# Substitutions in a minibinder against a putative hemerythrin-like protein

The target is a putative hemerythrin-like metal-binding protein from Terasakiella.

Target sequence: MIKFDDSFMLECEEIDKDHAWLNQLAEDISAAIDEDRAEDCAELARRFVSLCKKHFGAEESLLKRAGYPDAQHHHEHHQSLYGKMETIVKLGEAAATNELARKSLKKEVFYLLMDDIINEDLSFKEFVHKMSKAQAKA

Starting minibinder: NSLERMLEAASSVFRAKVREKASRMSGEKARRFAYRHERYLPYFERAVRKNGPSALRFFMLFIDVL

The two are predicted to dock like this:
């Protein structure tokens, strides 16, 4: 069983930092569209997806080390998201010239972030909090 | 307490927009849509109470794409 020491807890803080960066990229995409800079969306979407992939890897490593019961299911869920991430990149490339692509891009980015990143990570954070609390008392 | 009032206003707008969108859907689809979005609201409320104006801005942007 893994020890929830200071090193492990610092890595959990990096996961929170990833969320802050992902939130900022989603806001930047929205701003680019609203401010008639949709040509910026191709790069912003690629950065968002790149950070998603990095985040998934770091999170999965922590889940395994923590003995999180749903770690395998979490991994399978992340694998299912690569199609959505590919769609986001393509929508970003189309955003400069296609109004529907701009609208779809905003929606796909915010929903991926809410459903498949933030919501899933809250369950893990609750698990870590509960386990670290139990470890301290024991 | 202006942040809490702004959060209450944003939450009210969110719920109204979810209800309006759901009203244009079939019964089962409407229920799935409402359930999905009910899960988001406690998260946003907690985030705004914890992190203040930056989390409220993010919540309002989500309402805009809803």
């Amino acid at each position: 069983m893994i020890k929830f020491d200071d090193s492990f807890m610092l890595e959990c803080e990096e996961i929170d930092k990833d969320h802050a960066w992902l939130n900022q990229l989603a806001e930047d995409i929205s701003a680019a569209i609203d401010e008639d800079r949709a040509e910026d969306c191709a790069e912003l979407a690629r950065r968002f997806v790149s950070l998603c992939k990095k985040h998934f890897g770091a999170e999965e490593s922590l889940l395994k080390r923590a003995g999180y019961p749903d770690a395998q299911h979490h991994h399978e869920h992340h694998q299912s998201l690569y199609g959505k991430m590919e769609t986001i990149v393509k929508l970003g490339e189309a955003a400069a010239t296609n109004e529907l692509a701009r609208k779809s891009l905003k929606k796909e980015v915010f929903y991926l972030l809410m459903d498949d990143i933030i919501n899933e990570d809250l369950s893990f954070k609750e698990f870590v909090h509960k386990m670290s609390k139990a470890q301290a008392k024991a | 307490n202006s942040l809490e009032r702004m959060l209450e206003a944003a939450s009210s707008v969110f719920r109204a927009k979810v209800r309006e969108k759901a009203s244009r859907m079939s019964g089962e689809k409407a229920r799935r849509f409402a359930y999905r979005h009910e899960r988001y609201l406690p998260y946003f409320e907690r985030a705004v109470r914890k992190n203040g104006p930056s989390a409220l801005r993010f919540f309002m942007l989500f309402i805009d794409v809803l």

All structures and changes in binding described here are computed, and none has been measured.

## Helices 2 and 3 around target Met114

The first variant changes binder Tyr40 to Asp. This helix 2 tyrosine lies against target Met114 and Asp115 and hydrogen-bonds to the latter. Predicted binding is much weaker, and the starting design remains the current lead. No reliable complex emerges, probably because the substitution removes an aromatic surface and brings a negative charge near target Asp115.

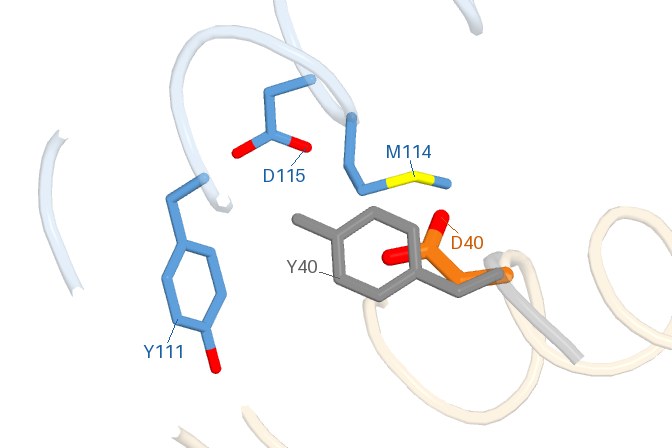
Tyr40 to Asp, laid onto the earlier pose by target Tyr111, Met114 and Asp115, with the old side chain gray, the new one orange and target residues blue. Each close-up shows one of several predicted models, with close polar atoms joined by dashes; the text goes by what most predictions agree on, which may be fewer bonds.

On helix 3, the next variant combines Ser54 to Asn with Val65 to Tyr. The serine grazes target Glu27, and the valine rests on target Lys106 and Phe110. The pair is predicted to impair binding. Asn54 stays peripheral, while Tyr65 meets target Lys107, Phe110 and Tyr111. New polar contacts, including salt bridges from binder Lys50 to target Glu13 and Asp16, suggest that the larger ring shifts the fit without benefit.

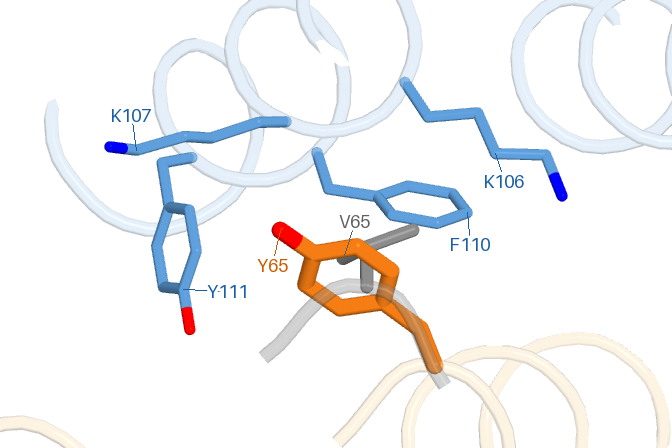
Val65 to Tyr, with target Lys106, Lys107, Phe110 and Tyr111.

Ala16 to Arg is tested with Phe44 to Leu. Ala16, on helix 1, has no lasting target contact, whereas Phe44, on helix 2, touches target Met114. Predicted binding is stronger, and this variant becomes the current lead. Arg16 stays off the interface and Leu44 retains the methionine contact, while binder Tyr40 and Tyr43 reach target Ile118 and Ile117, respectively. The smaller leucine may let helix 2 settle more closely, although neither substitution is tested alone.

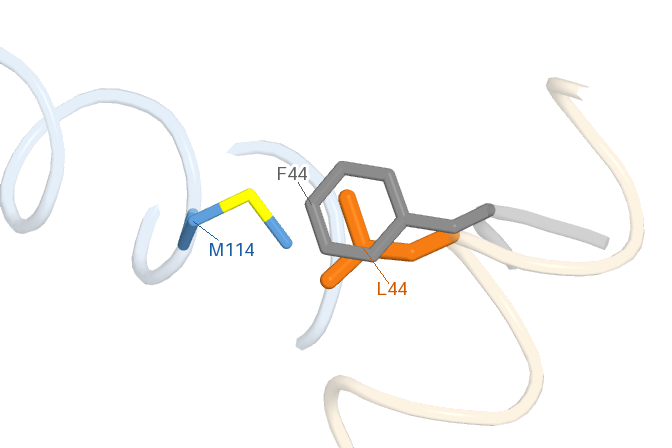
Phe44 to Leu, with target Met114.

Another variant pairs Arg39 to Ile with Tyr40 to Ala. Arg39 leans on target Ile118, while Tyr40 covers target Tyr111, Met114 and Ile118 and hydrogen-bonds to Asp115. This combination is predicted to impair binding. Ile39 makes no steady contact, Ala40 keeps only Met114, and binder Tyr43 withdraws from target Met114 and Ile117. Reduced nonpolar coverage and the missing hydrogen bond are plausible causes.

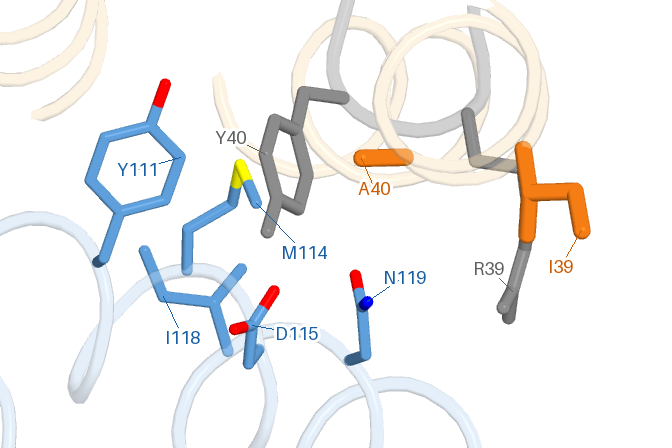
Tyr40 to Ala and Arg39 to Ile, with target Tyr111, Met114, Asp115, Ile118 and Asn119.

Leu44 to Met, Phe58 to His and Leu61 to Met are made together. Leu44 touches target Met114; on helix 3, Phe58 sits among target Asn23, Phe110, Leu113 and Met114, and Leu61 meets Glu27, Ser30 and Phe110. Predicted binding weakens sharply, leaving the binder's placement uncertain. Histidine may be too polar for the largely hydrophobic site of Phe58, but the flexible methionines could also contribute.

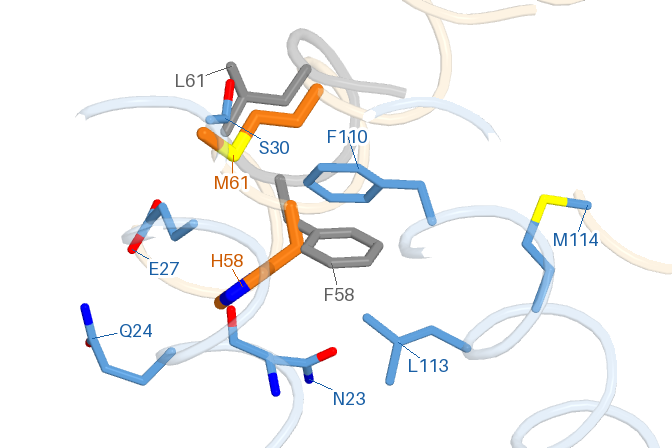
Phe58 to His and Leu61 to Met, with target Asn23, Glu27, Ser30, Phe110, Leu113 and Met114 among the residues drawn.

## The binder's C-terminal end and its neighbors

The next substitutions are Lys21 to Arg, Arg57 to Thr and Val65 to Ala. Lys21 lies near the similarly charged target Lys107, Arg57 forms a salt bridge with target Glu27, and Val65 contacts target Lys106 and Lys107. Together they are predicted to impair binding greatly. Arg21 preserves the like-charge pairing, Thr57 only brushes Glu27, and Ala65 touches target Phe110 in place of the lysines. The lost salt bridge and reduced packing probably both matter.

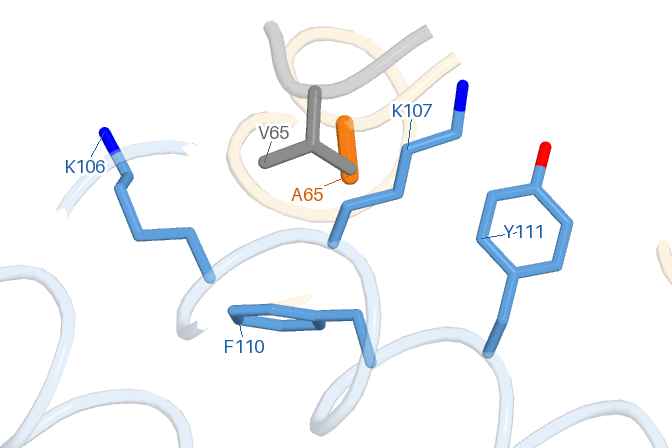
Val65 to Ala, with target Lys106, Lys107, Phe110 and Tyr111.

A further variant carries Tyr40 to Trp, Leu44 to Ala and Leu66 to Gly. Tyr40 spans target Tyr111, Met114, Asp115 and Ile118, Leu44 adjoins Met114, and the terminal Leu66 skims Tyr111. Predicted binding is far weaker, and no dependable binding mode is found. Tryptophan may crowd the tyrosine's site, while the other substitutions strip away hydrophobic bulk.

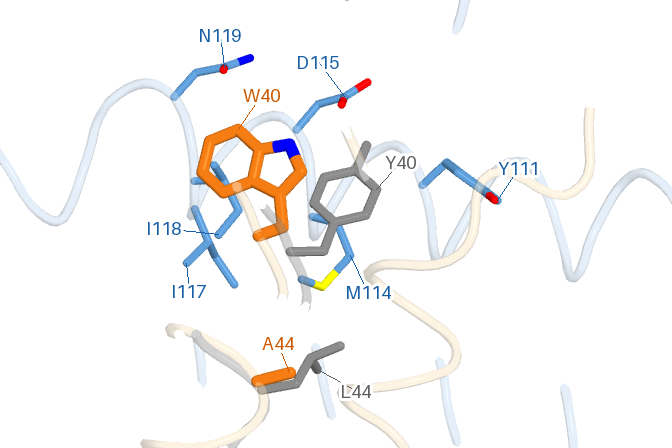
Tyr40 to Trp and Leu44 to Ala, laid onto the earlier pose by target Tyr111, Met114, Asp115, Ile117, Ile118 and Asn119.

Leu66 to Ile alone alters that same residue, just beyond helix 3 and in marginal contact with target Tyr111. It is predicted to improve binding and is carried forward in the current lead. Ile66 touches the tyrosine just as lightly, so its own contacts do not explain the gain. Binder Lys21 is no longer close to target Lys107, which may relieve some repulsion.

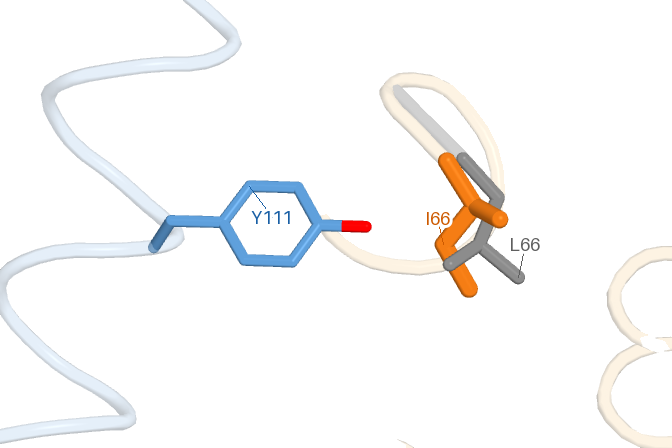
Leu66 to Ile, with target Tyr111.

Val65 to Thr is next combined with Ile66 to Val. Val65 lies against target Lys106, Lys107 and Phe110, and Ile66 grazes Tyr111. Here predicted binding is weaker. Thr65 loses Lys106, Val66 remains marginal, binder Tyr40 leaves target Tyr111, and the like-charge pairing of binder Lys21 returns. Threonine resembles valine in shape, but its hydroxyl may be a poor partner for a phenyl ring and the hydrocarbon stems of lysines.

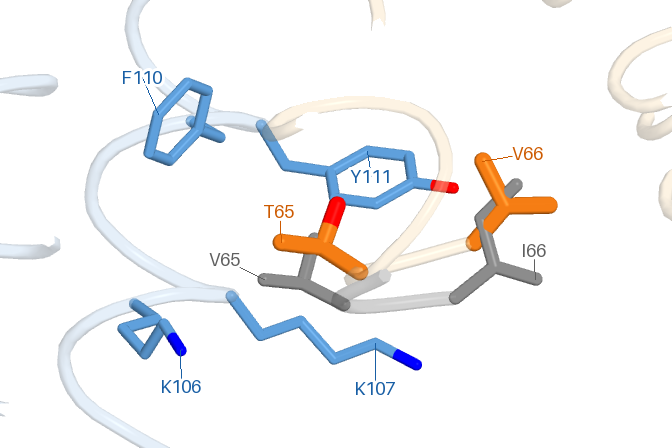
Val65 to Thr and Ile66 to Val, with target Lys106, Lys107, Phe110 and Tyr111.

## The aromatic center of the interface

Helix 3 receives Phe58 to Trp, Phe62 to Leu and Asp64 to Tyr. Phe58 contacts target Asn23, Phe110 and Leu113, Phe62 contacts Phe110, Tyr111 and Met114, and Asp64 forms a salt bridge with Lys106. The set is predicted to impair binding severely, and the complex cannot be modelled with confidence. Resizing both phenylalanines likely spoils the fit around target Phe110, though the removed charge may add to the effect.

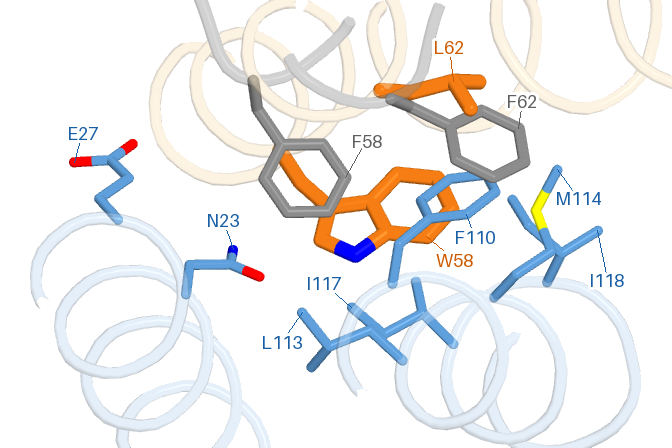
Phe58 to Trp and Phe62 to Leu, with target Asn23, Glu27, Phe110, Leu113, Met114, Ile117 and Ile118.

Tyr40 to Asn, made alone, replaces the residue that touches target Tyr111, Met114 and Ile118 and hydrogen-bonds to Asp115. Predicted binding is weaker. Asn40 keeps Met114 and Ile118 but loses Tyr111 and the hydrogen bond, and the salt bridge from binder Asp64 to target Lys106 disappears. A short amide apparently cannot match the tyrosine's reach, although it is tolerated better than the charged aspartate was in the starting design.

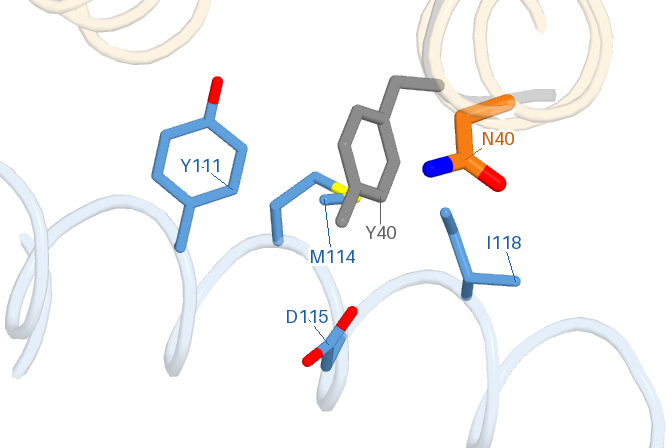
Tyr40 to Asn, with target Tyr111, Met114, Asp115 and Ile118.

Tyr40 to Leu is then paired with Val65 to Leu. The tyrosine has the contacts just described, and the valine rests on target Lys106, Lys107 and Phe110. Much weaker binding is predicted. Leu65 retains the valine's partners, but Leu40 reaches only target Met114, and the binder's Asp64 salt bridge is again lost. Hydrophobicity alone seems insufficient at position 40, though a cost from Leu65 cannot be excluded.

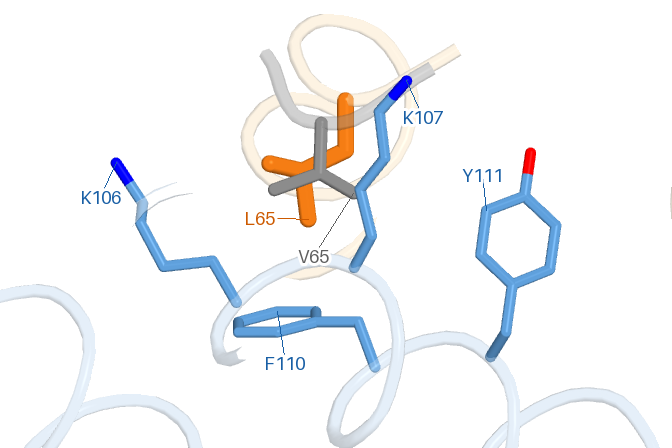
Val65 to Leu, with target Lys106, Lys107, Phe110 and Tyr111.

The following variant makes Tyr43 to Trp and Leu61 to Phe. Tyr43 contacts target Ile118 and Asp121, and Leu61 contacts target Glu27 and Phe110. Predicted binding is essentially unchanged, and the current lead is retained. Trp43 lies on target Ile118 and Leu122, while Phe61 adds Ser30 to the leucine's partners. Both sites appear to have room for larger rings, unless opposing effects cancel.

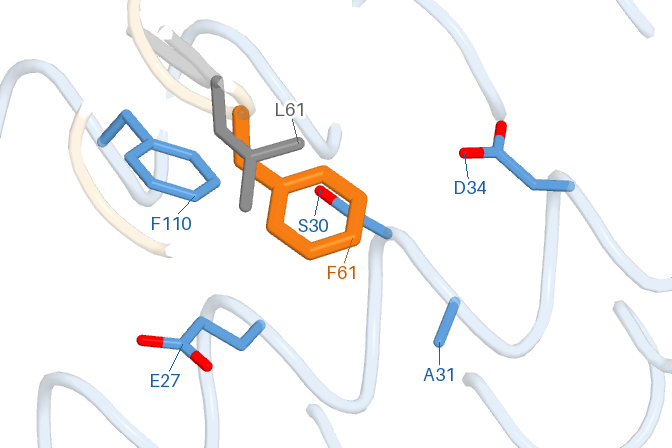
Leu61 to Phe, with target Glu27, Ser30, Ala31, Asp34 and Phe110.

Leu44 to Met and Leu61 to Met now accompany Phe62 to Asp. Leu44 touches target Met114, Leu61 touches Glu27 and Phe110, and Phe62 touches Phe110, Tyr111 and Met114. This variant is predicted to impair binding strongly. The binder docks differently, with neither methionine in steady contact. Asp62 lies by target Asp16 and Ile118, hydrogen-bonds to His19 and forms a salt bridge with Lys125. The cost of burying a carboxylate in the original hydrophobic site probably drives the move.

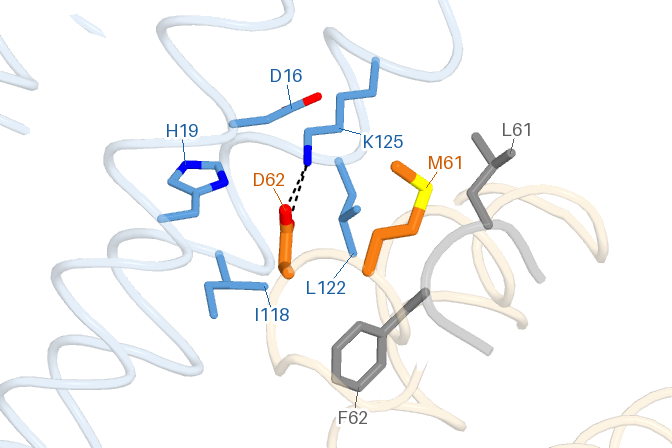
Phe62 to Asp and Leu61 to Met, with the old binder laid onto the new pose by target Asp16, His19, Ile118, Leu122 and Lys125.

## Helix 2 along target Asp115 and Ile118

Arg36 to Asn is tested with Arg39 to Phe. Arg36 lies on target Tyr111 and forms a salt bridge with Asp115, despite the nearby positive Lys84; Arg39 only brushes target Ile118. Predicted binding drops substantially. Neither new side chain holds a target contact. Since Arg39 touches so little, losing the reach and charge of Arg36 is the likelier cause.

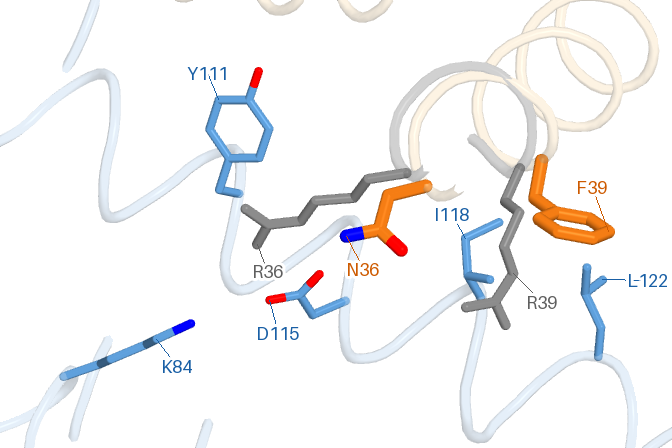
Arg36 to Asn and Arg39 to Phe, with target Lys84, Tyr111, Asp115, Ile118 and Leu122.

Leu44 to Tyr, on its own, changes a binder residue whose only partner is target Met114. It is predicted to impair binding greatly. Tyr44 still touches the methionine, while the salt bridge from binder Asp64 to target Lys106 is lost. These contacts scarcely explain so large an effect. Because the starting design accommodates phenylalanine here, the hydroxyl may be a problem in addition to the ring's bulk.

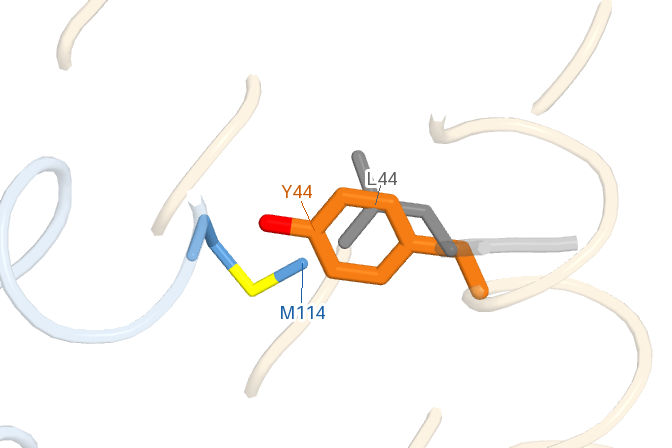
Leu44 to Tyr, with target Met114.

Another variant combines Met6 to Arg, Arg39 to Leu and Pro42 to Arg. Met6, on helix 1, and Pro42, on helix 2, have no persistent target contacts, and Arg39 skims target Ile118. Predicted binding is stronger, making this the current lead. Leu39 settles against Ile118, both new arginines stay off the interface, and binder Arg46 gains a salt bridge with target Asp121. Binder Val65 trades target Phe110 for Tyr111, and binder Lys21 again approaches target Lys107. Better nonpolar packing and a more regular helix without proline are both plausible contributors, but they are not separated.

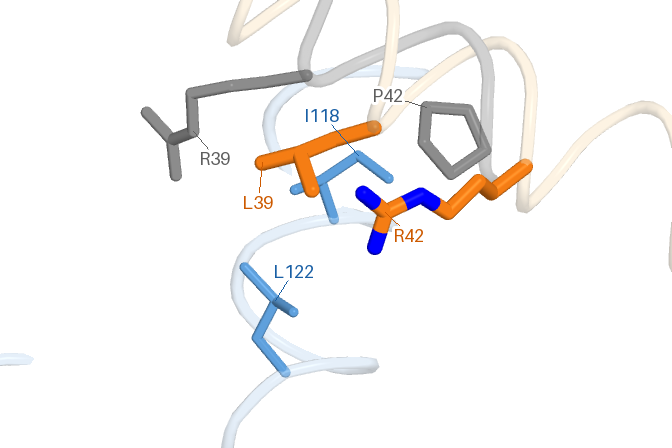
Arg39 to Leu and Pro42 to Arg, with target Ile118 and Leu122.

## The interface as a whole

This last variant is the best overall, with much stronger predicted binding than the start and a confidently modelled interface. It carries Met6 to Arg, Ala16 to Arg, Arg39 to Leu, Pro42 to Arg, Phe44 to Leu and Leu66 to Ile.

Final minibinder: NSLERRLEAASSVFRRKVREKASRMSGEKARRFAYRHELYLRYLERAVRKNGPSALRFFMLFIDVI

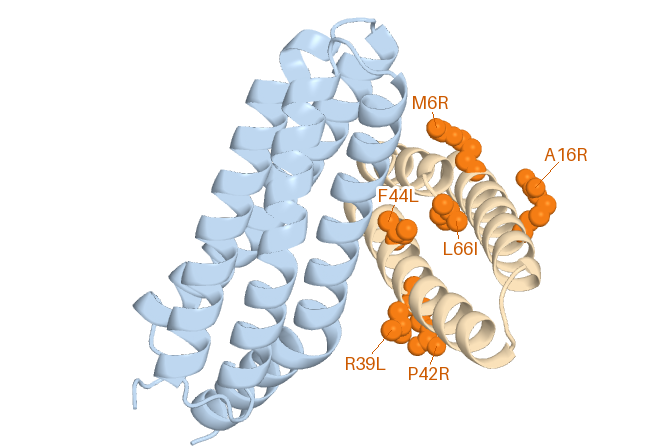
The final complex, with the target pale blue, the binder pale orange and the side chains that differ from the start as orange spheres.

The predictions favor a binder that covers target Phe110, Tyr111, Met114 and Ile118 with well-fitted nonpolar side chains. Binder Phe58 and Phe62 carry the helix 3 side, although their replacements are only tested in combinations. Position 40 favors tyrosine, which offers both a ring and a hydrogen bond to target Asp115, and position 44 favors leucine. Around these, the best design uses Leu39, Val65 and Ile66, while positions 43 and 61 appear to tolerate larger aromatics.

At the rim, the predictions favor long, positive side chains, with binder Arg36, Arg46 and Arg57 pairing with target Asp115, Asp121 and Glu27, respectively. Binder His37 adds a hydrogen bond to target Tyr111. The Asp64 salt bridge appears dispensable and the like charge near Lys21 tolerable, since the best design lacks the former and has the latter.

The predictions argue against acidic or short polar residues in the hydrophobic center, tyrosine at position 44, and shortening Arg36 or Arg57. Variants that replace Tyr40 or Val65 consistently have weaker predicted binding, so both are best retained.